Ranking nanobody variants against a Photobacterium aminopeptidase

The target is an aminopeptidase from Photobacterium.

Target sequence: MDYDFSQTEINIEQGTLVVTPPLFEFDNFTVVAKVLLQRLDATLIDQEPSADLQQWLIDFEGCQLLLKAEYYTASMWLELLTLNDIESLIFIQQLLSHY

Starting nanobody, numbered sequentially rather than by an antibody scheme: EVQLVESGGGVVQPGGSLRLSCAASGFAISTRKMYWYRQAAGIERELIASIGPTGGPEYVKSVKGRFTISRDNSENTMYLQMNSLRAEDTGLYYCAKFEFRPASSPGGTSTTYLYWGQGTLVTVSS

Structure prediction before any mutation:
């Protein structure tokens, strides 16, 4: 898959990294999310779907965080469980921006 | 203890080829995302390629199509095949591994850094 995740927006105060997913593929959220995880070599730990939000608990190199997507807005982002892990999120942004 | 040892650097003419090696110990490279960085004199190290246990190799634009990253899990060794070398590829080449150390107590700080080897020098001269 040739998805482009290099355009991102980080919010250090909230501990979020917004990723711009491909257009018109939200019935394919699982496909897009799996490509992102593969590119990061992150592993899926658990899924918790809800009416408004898809939420995956993932592990990046020992750092656990959430991959979230909202269907209505076509939004996808990574979210820290604790702001103590902000350095891992900054590293992920740098990694994605280079590819 | 994690150790990374780079080798295979040398002097080569423009257009030439070199193959770098990164021998790892203290962990299995098959389970970790591994990185190649390089550093030209007077500037900061820059990422050039990575390879992970589940994802394929990734390259920065300046080396894509010329460099190939690979690994031999049985030898616990990563490689960087560099073809069509240019003067701007001159620098010290490092392999790296990501390390995350979670905080040991509530309210503590997690530590994030890359392990580096000693580097191997590549010189592309006309």
């Amino acid at each position: 898959m040739d998805y482009d995740f290099s355009q991102t927006e980080i919010n250090i105060e909230q501990g979020t990294l917004v990723v711009t997913p491909p257009l018109f593929e939200f019935d394919n959220f699982t496909v897009v999310a799996k490509v992102l995880l593969q590119r990061l070599d992150a592993t899926l730990i658990d899924q918790e779907p809800s009416a408004d939000l898809q939420q995956w608990l993932i592990d990046f190199e020992g750092c656990q965080l959430l991959l979230k997507a909202e269907y209505y807005t076509a939004s996808m982002w990574l979210e820290l469980l604790t702001l103590n892990d902000i350095e891992s999120l900054i590293f992920i942004q740098q990694l994605l921006s280079h590819y | 203890e994690v150790q990374l040892v780079e080798s295979g650097g040398g002097v080569v003419q423009p257009g030439g080829s070199l193959r770098l090696s990164c021998a790892a110990s203290g962990f299995a490279i098959s389970t970790r995302k591994m990185y190649w960085y390089r550093q030209a004199a007077g500037i900061e190290r820059e990422l050039i390629a990575s390879i992970g246990p589940t994802g394929g190799p990734e390259y920065v634009k300046s080396v894509k199509g010329r460099f190939t990253i690979s690994r031999d899990n049985s030898e616990n060794t990563m490689y960087l095949q560099m073809n069509s070398l240019r003067a701007e590829d001159t620098g010290l080449y490092y392999c790296a591994k990501f390390e995350f150390r979670p905080a040991s107590s509530p309210g503590g700080t997690s530590t994030t850094y890359l392990y580096w080897g000693q580097g191997t020098l590549v010189t592309v001269s006309s």

Every structure and binding outcome here is computed, not measured.

The binder's Ser50 hydrogen-bonds to target Tyr99, while its Thr111 grazes target Glu87. Is binding stronger or weaker for Ser50Glu/Thr111Ser?

Prediction: Weaker. The mutant has no reliable modelled position on the target. Glutamate may be too long to replace serine beside Tyr99, though either swap could be responsible. The starting design remains the current lead.

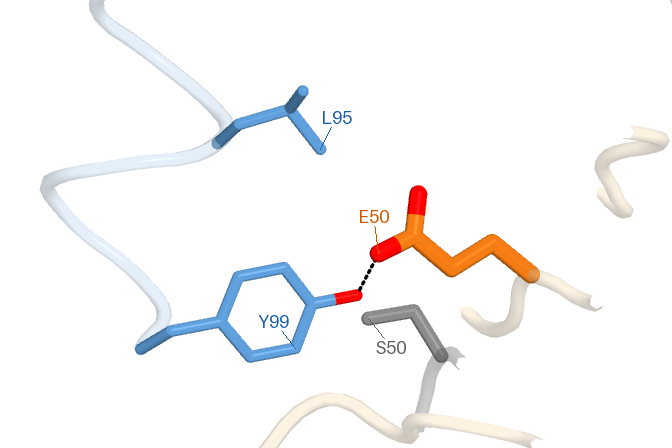
Ser50Glu near target Leu95 and Tyr99, with the old side chain gray, the new one orange and target residues blue. Only one of the repeated predictions is pictured each time, with dashes for its possible hydrogen bonds; the text goes by what most predictions agree on, which may be fewer bonds.

Phe100, in the binder's CDR3 loop, rests against target Gly62, Cys63 and Asp85. On a budget that covers only improvements, does Phe100Thr qualify?

Prediction: It doesn't; binding goes down. Its new contacts are uncertain, but a small threonine probably cannot cover the patch the ring does.

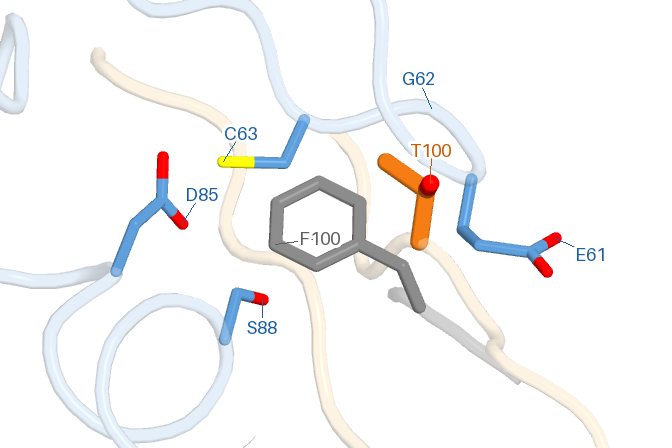
Phe100Thr among target Glu61, Gly62, Cys63, Asp85 and Ser88.

The binder's Glu58, in CDR2, lies against target Arg39 and Tyr99, forming a salt bridge with the arginine. Where does Glu58Tyr stand relative to the current lead?

Prediction: Behind it. No dependable pose emerges, plausibly because Arg39 loses its negatively charged partner.

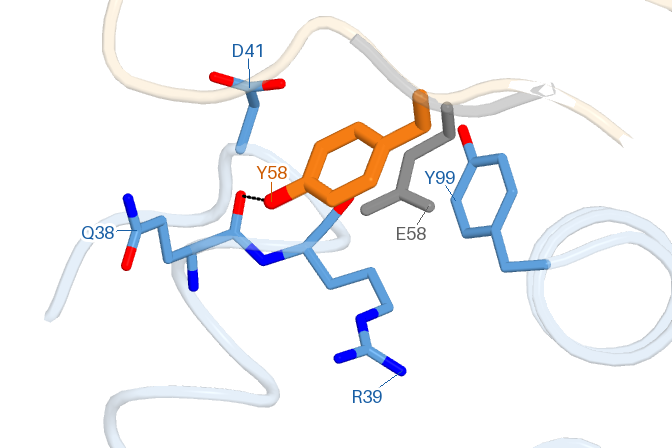
Glu58Tyr beside target Arg39 and Tyr99.

Lys33, in the binder's CDR1, hydrogen-bonds to the backbone of target Arg39 and forms a salt bridge with target Asp41. How does Lys33Arg affect binding?

Prediction: Unfavourably. The complex is left unresolved. Since the charge is unchanged, arginine's broader tip may simply fit less well.

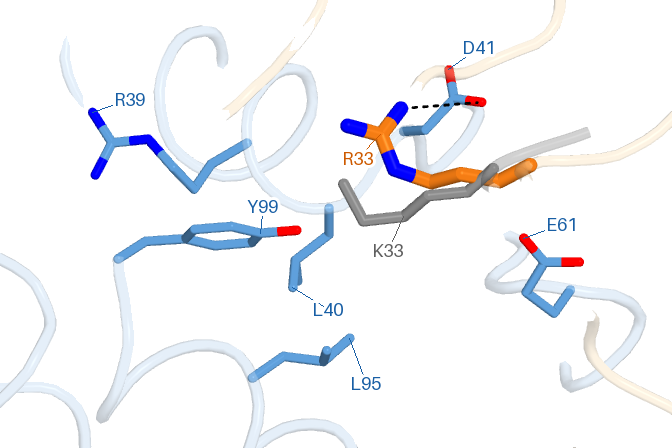
Lys33Arg near target Arg39, Leu40 and Asp41.

The binder's Tyr35 sits on target Phe91 and Leu95, and its Thr111 brushes target Glu87. Does Tyr35Trp/Thr111Lys make the binder stickier?

Prediction: No, less sticky. The mutant cannot be placed with confidence. Tryptophan might crowd the helix bearing Phe91 and Leu95, but this mutant does not separate the two swaps.

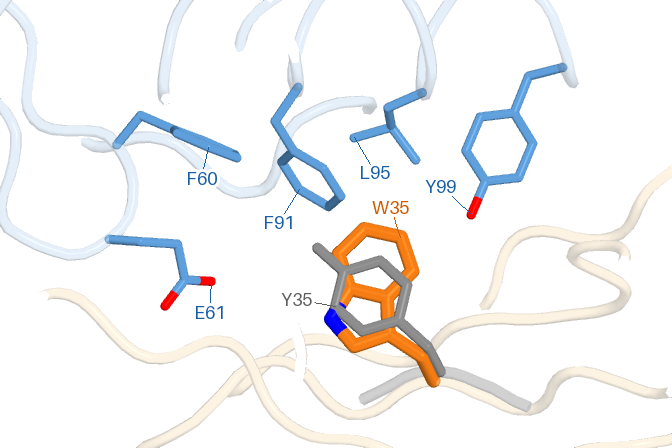
Tyr35Trp beside target Phe91 and Leu95.

The binder's Ser110 hydrogen-bonds to target Asp85, next to Thr111's light touch on target Glu87. Would Ser110Asp/Thr111Ile be worth keeping?

Prediction: No, binding declines. There is no trustworthy structure to inspect, though repulsion between the new aspartate and Asp85 is a reasonable suspect.

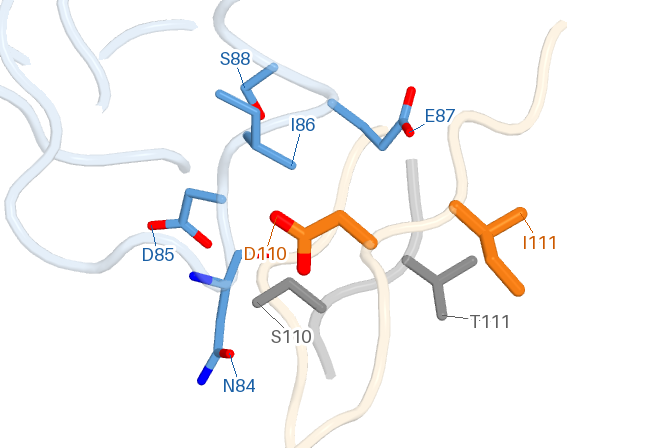
Ser110Asp/Thr111Ile along target residues Asn84 to Ser88.

Pro53, in the binder's CDR2, leans on target Asp41. Which word suits the binding of Pro53Asp, stronger or weaker?

Prediction: Weaker. Its placement is doubtful, but the swap would probably put two negative charges side by side.

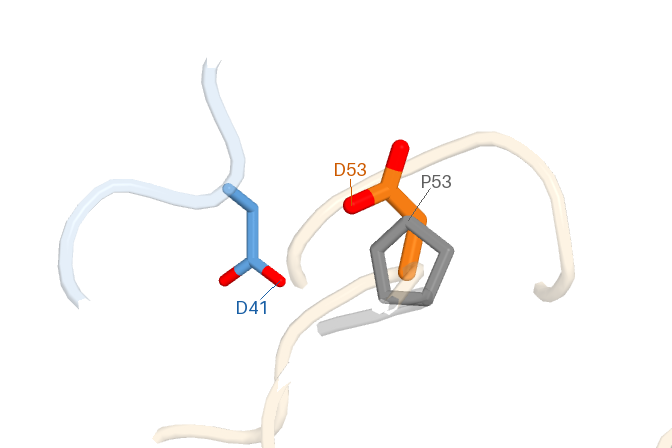
Pro53Asp laid onto the earlier design's pose, next to target Asp41.

The binder's Arg32, in CDR1, forms a salt bridge with target Glu61. Its Thr112, in CDR3, touches target Glu87 and makes a backbone hydrogen bond to it. If only gains count, does Arg32Trp/Thr112Asn make the cut?

Prediction: It doesn't; binding drops. The new contacts are unclear. Tryptophan cannot keep the salt bridge, which may explain the loss, although asparagine could contribute too.

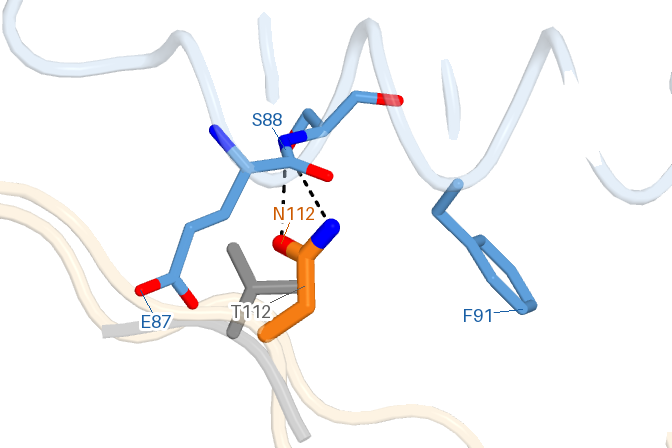
Thr112Asn near target Glu87, Ser88 and Phe91.

The binder's Lys33 and Pro53 both touch target Asp41, and the lysine also bonds to target Arg39's backbone. Where does Lys33Arg/Pro53Thr place against the current lead?

Prediction: Behind it. The contacts cannot be read reliably. Lys33Arg already fares worse alone, so all we learn about threonine is that it fails to rescue it.

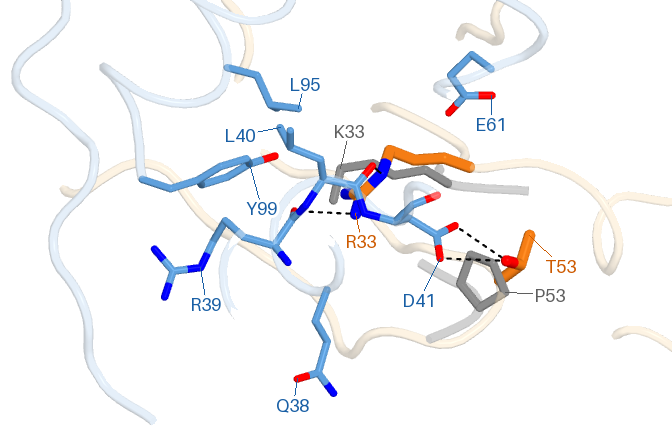
Lys33Arg/Pro53Thr near target Arg39, Leu40 and Asp41.

The binder's Pro53 rests on Asp41, in a target loop. What effect does Pro53Arg have on binding?

Prediction: A favourable one; binding improves. Arg53 lies along Asp41, adding a salt bridge and backbone hydrogen bonds, and also hydrogen-bonds to target Thr43. The binder's Gly55 loses its backbone bond to Asp41. Charge complementarity likely outweighs that cost, consistent with aspartate's poor showing here. This mutant becomes the current lead.

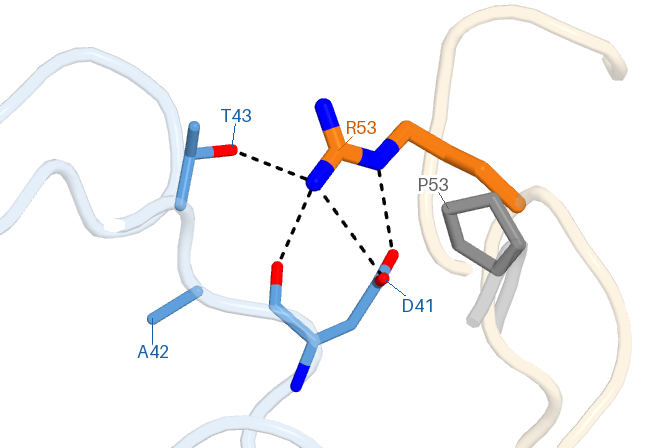
Pro53Arg beside target Asp41, Ala42 and Thr43.

The binder's Tyr35 covers target Phe91 and Leu95, while its Arg53 bonds to target Asp41 and Thr43. Is Tyr35Met/Arg53Glu any stickier?

Prediction: No, far less sticky. No convincing complex forms in the model. Reversing the charge beside Asp41 probably turns attraction into repulsion, and losing the tyrosine ring may add to the damage.

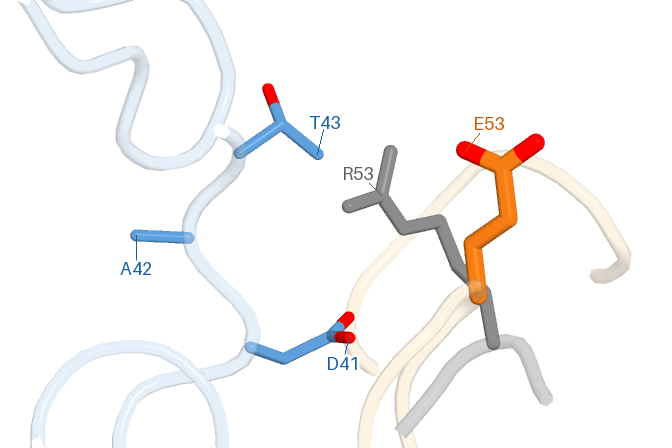
Arg53Glu beside target Asp41, Ala42 and Thr43.

In the binder's CDR3, Ala103 just reaches target Asn84, and Thr112 hydrogen-bonds to target Ser88 and, through the backbone, Glu87. Would Ala103Asn/Thr112Ala be worth adopting?

Prediction: Yes, binding improves. Asn103 still only grazes Asn84, and Ala112 stays against Glu87 without those hydrogen bonds. Elsewhere, the binder's Lys33 regains its bond to target Arg39's backbone. These contacts do not clearly explain the gain, and neither swap can be credited alone. Both join Arg53 in the current lead.

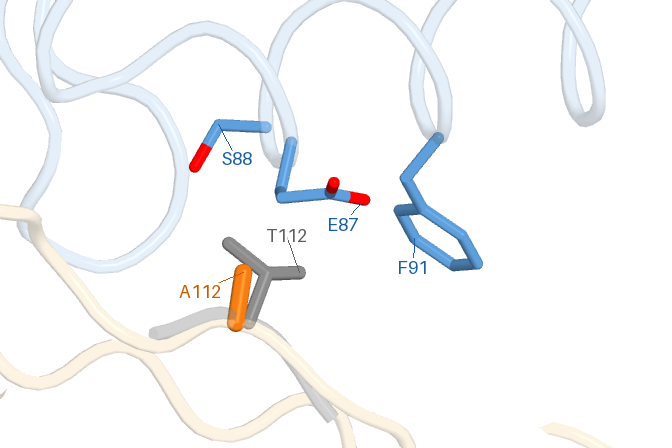
Thr112Ala near target Glu87, Ser88 and Phe91.

The binder's Gly56, in CDR2, has no consistent target contact, while its Glu58 pairs with target Arg39 and touches Tyr99. Is binding stronger or weaker with Gly56Gln/Glu58Phe?

Prediction: Much weaker. The mutant's position is uncertain. As with Glu58Tyr, an uncharged ring replaces Arg39's partner, a likely cause, though glutamine's role is unknown.

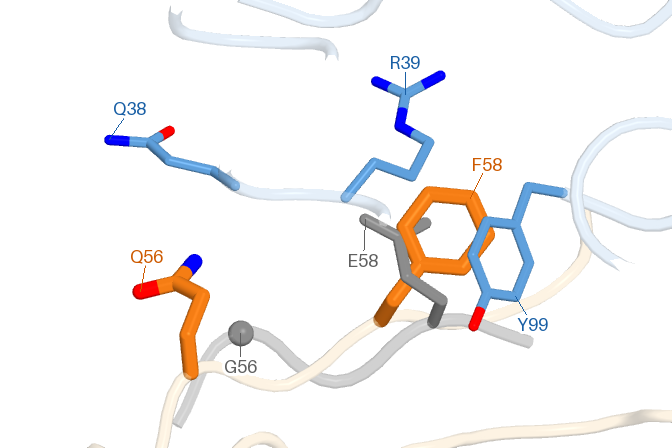
Gly56Gln/Glu58Phe near target Gln38, Arg39 and Tyr99.

The binder's Arg53 and Glu58 form salt bridges with target Asp41 and Arg39, respectively. With funds only for better binders, does Arg53Tyr/Glu58Arg qualify?

Prediction: It doesn't; binding falls sharply. The model settles on no reliable arrangement. Presumably both bridges are lost, and the new arginine may repel Arg39.

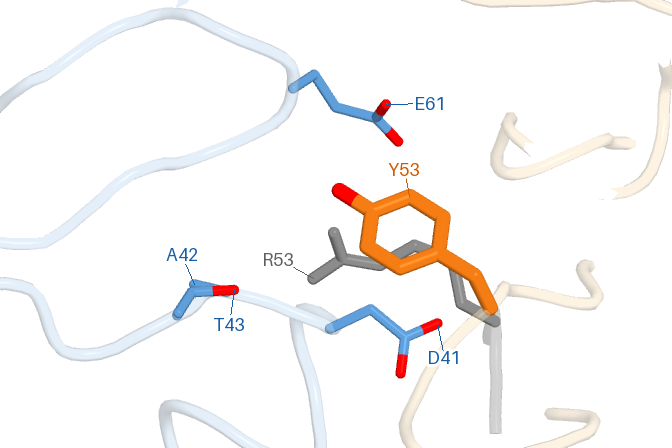
Arg53Tyr near target Asp41, Thr43 and Glu61.

The binder's Lys33 now touches target Leu40 and Asp41 and bonds to Arg39's backbone, while its Arg53 engages target Asp41 and Thr43. Where does Lys33Leu/Arg53Lys stand against the current lead?

Prediction: Behind it. Leu33 contacts target Asp41 and Glu61 but drops the Arg39 bond. Lys53 forms salt bridges with both acids but loses Thr43. The missing hydrogen bonds may matter more than the added bridge.

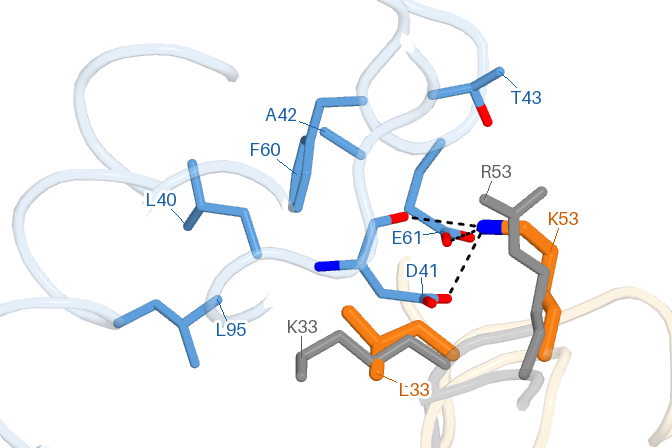
Lys33Leu/Arg53Lys among target Leu40, Asp41, Thr43 and Glu61.

The binder's Gly56 lacks a steady partner, and its Phe100 lies on target Gly62, Cys63 and Asp85. How does Gly56Phe/Phe100Tyr affect binding?

Prediction: Favourably; binding improves. Phe56 reaches target Gln38, while Tyr100 keeps the ring's contacts and adds a hydrogen bond to Asp85. The added surface, the hydroxyl or both could account for the gain. Both swaps enter the current lead.

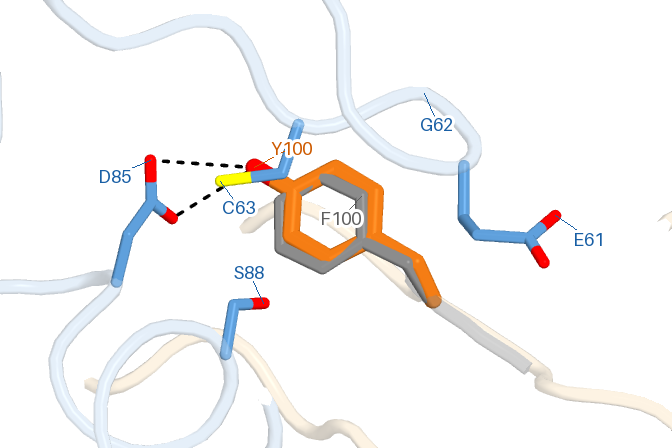
Phe100Tyr beside target Gly62, Cys63 and Asp85.

The binder's Thr111 skims target Glu87. Does Thr111Lys make the binder stickier?

Prediction: No, about equally sticky. Lys111 gains a salt bridge with Glu87, and the binder's Ala112 settles against target Ser88. Perhaps the bridge only repays the cost of pulling both charges from water. The swap is not carried forward. Its neutrality here suggests that tryptophan is the problem in Tyr35Trp/Thr111Lys, although the backgrounds differ.

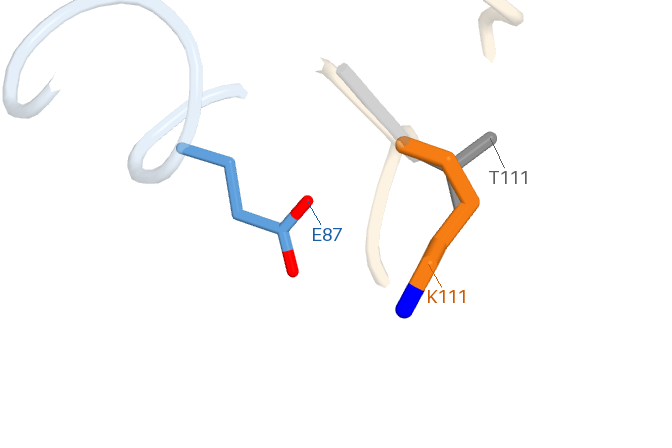
Thr111Lys beside target Glu87.

The binder's Phe56 rests on target Gln38, and its Leu114, in CDR3, on target Phe91. Would Phe56Asp/Leu114Gln be worth keeping?

Prediction: No, binding declines steeply. Asp56 hardly reaches Gln38, Gln114 remains against Phe91, and the binder's Lys33 loses a hydrogen bond to target Tyr99. Both swaps trade a nonpolar side chain for a polar one, which probably makes for poorer packing.

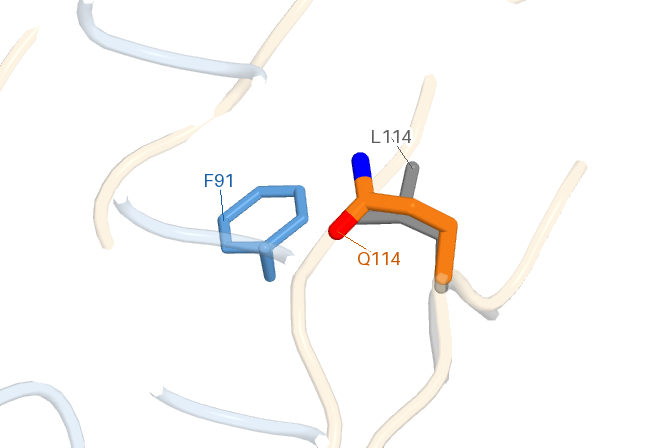
Leu114Gln beside target Phe91.

The best design overall is Pro53Arg/Gly56Phe/Phe100Tyr/Ala103Asn/Thr112Ala. It has a confidently modelled interface and is predicted to bind far better than the start.

Final sequence: EVQLVESGGGVVQPGGSLRLSCAASGFAISTRKMYWYRQAAGIERELIASIGRTGFPEYVKSVKGRFTISRDNSENTMYLQMNSLRAEDTGLYYCAKFEYRPNSSPGGTSTAYLYWGQGTLVTVSS

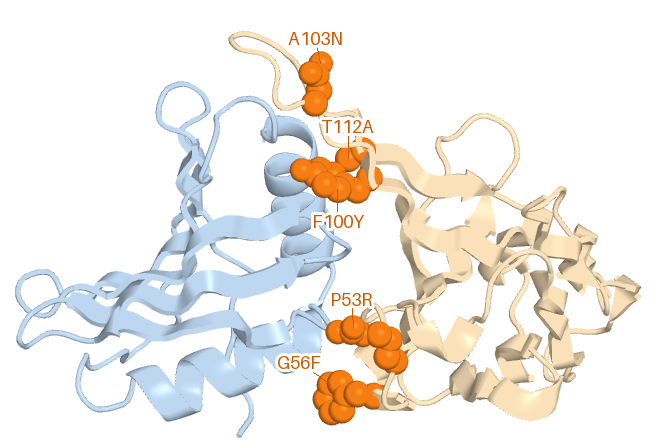
The final complex, with the target pale blue, the binder pale orange and side chains that differ from the start as orange spheres.

So what does this target want? The predictions favour matched charges: binder Arg53 against target Asp41, Glu58 against target Arg39, and Arg32 against target Glu61. Shape seems to count too, since binder position 33 prefers lysine to arginine.

Around those charges, the predictions favour rings and nonpolar side chains. The binder's Tyr35 and Leu114 cover target Phe91, its Phe56 meets target Gln38, and its Tyr100 spans target Gly62, Cys63 and Asp85. Small residues complete the best design, with serines at binder positions 50 and 110 supplying hydrogen bonds and alanine at 112 lying against target Glu87. Many of these preferences rest on paired swaps and remain tentative.

The predictions argue against placing acids beside target Asp41 or Asp85, removing the binder's negative charge at 58, losing its ring at 100, or making both 56 and 114 polar. An extra salt bridge, as at binder position 111, need not improve predicted binding at all.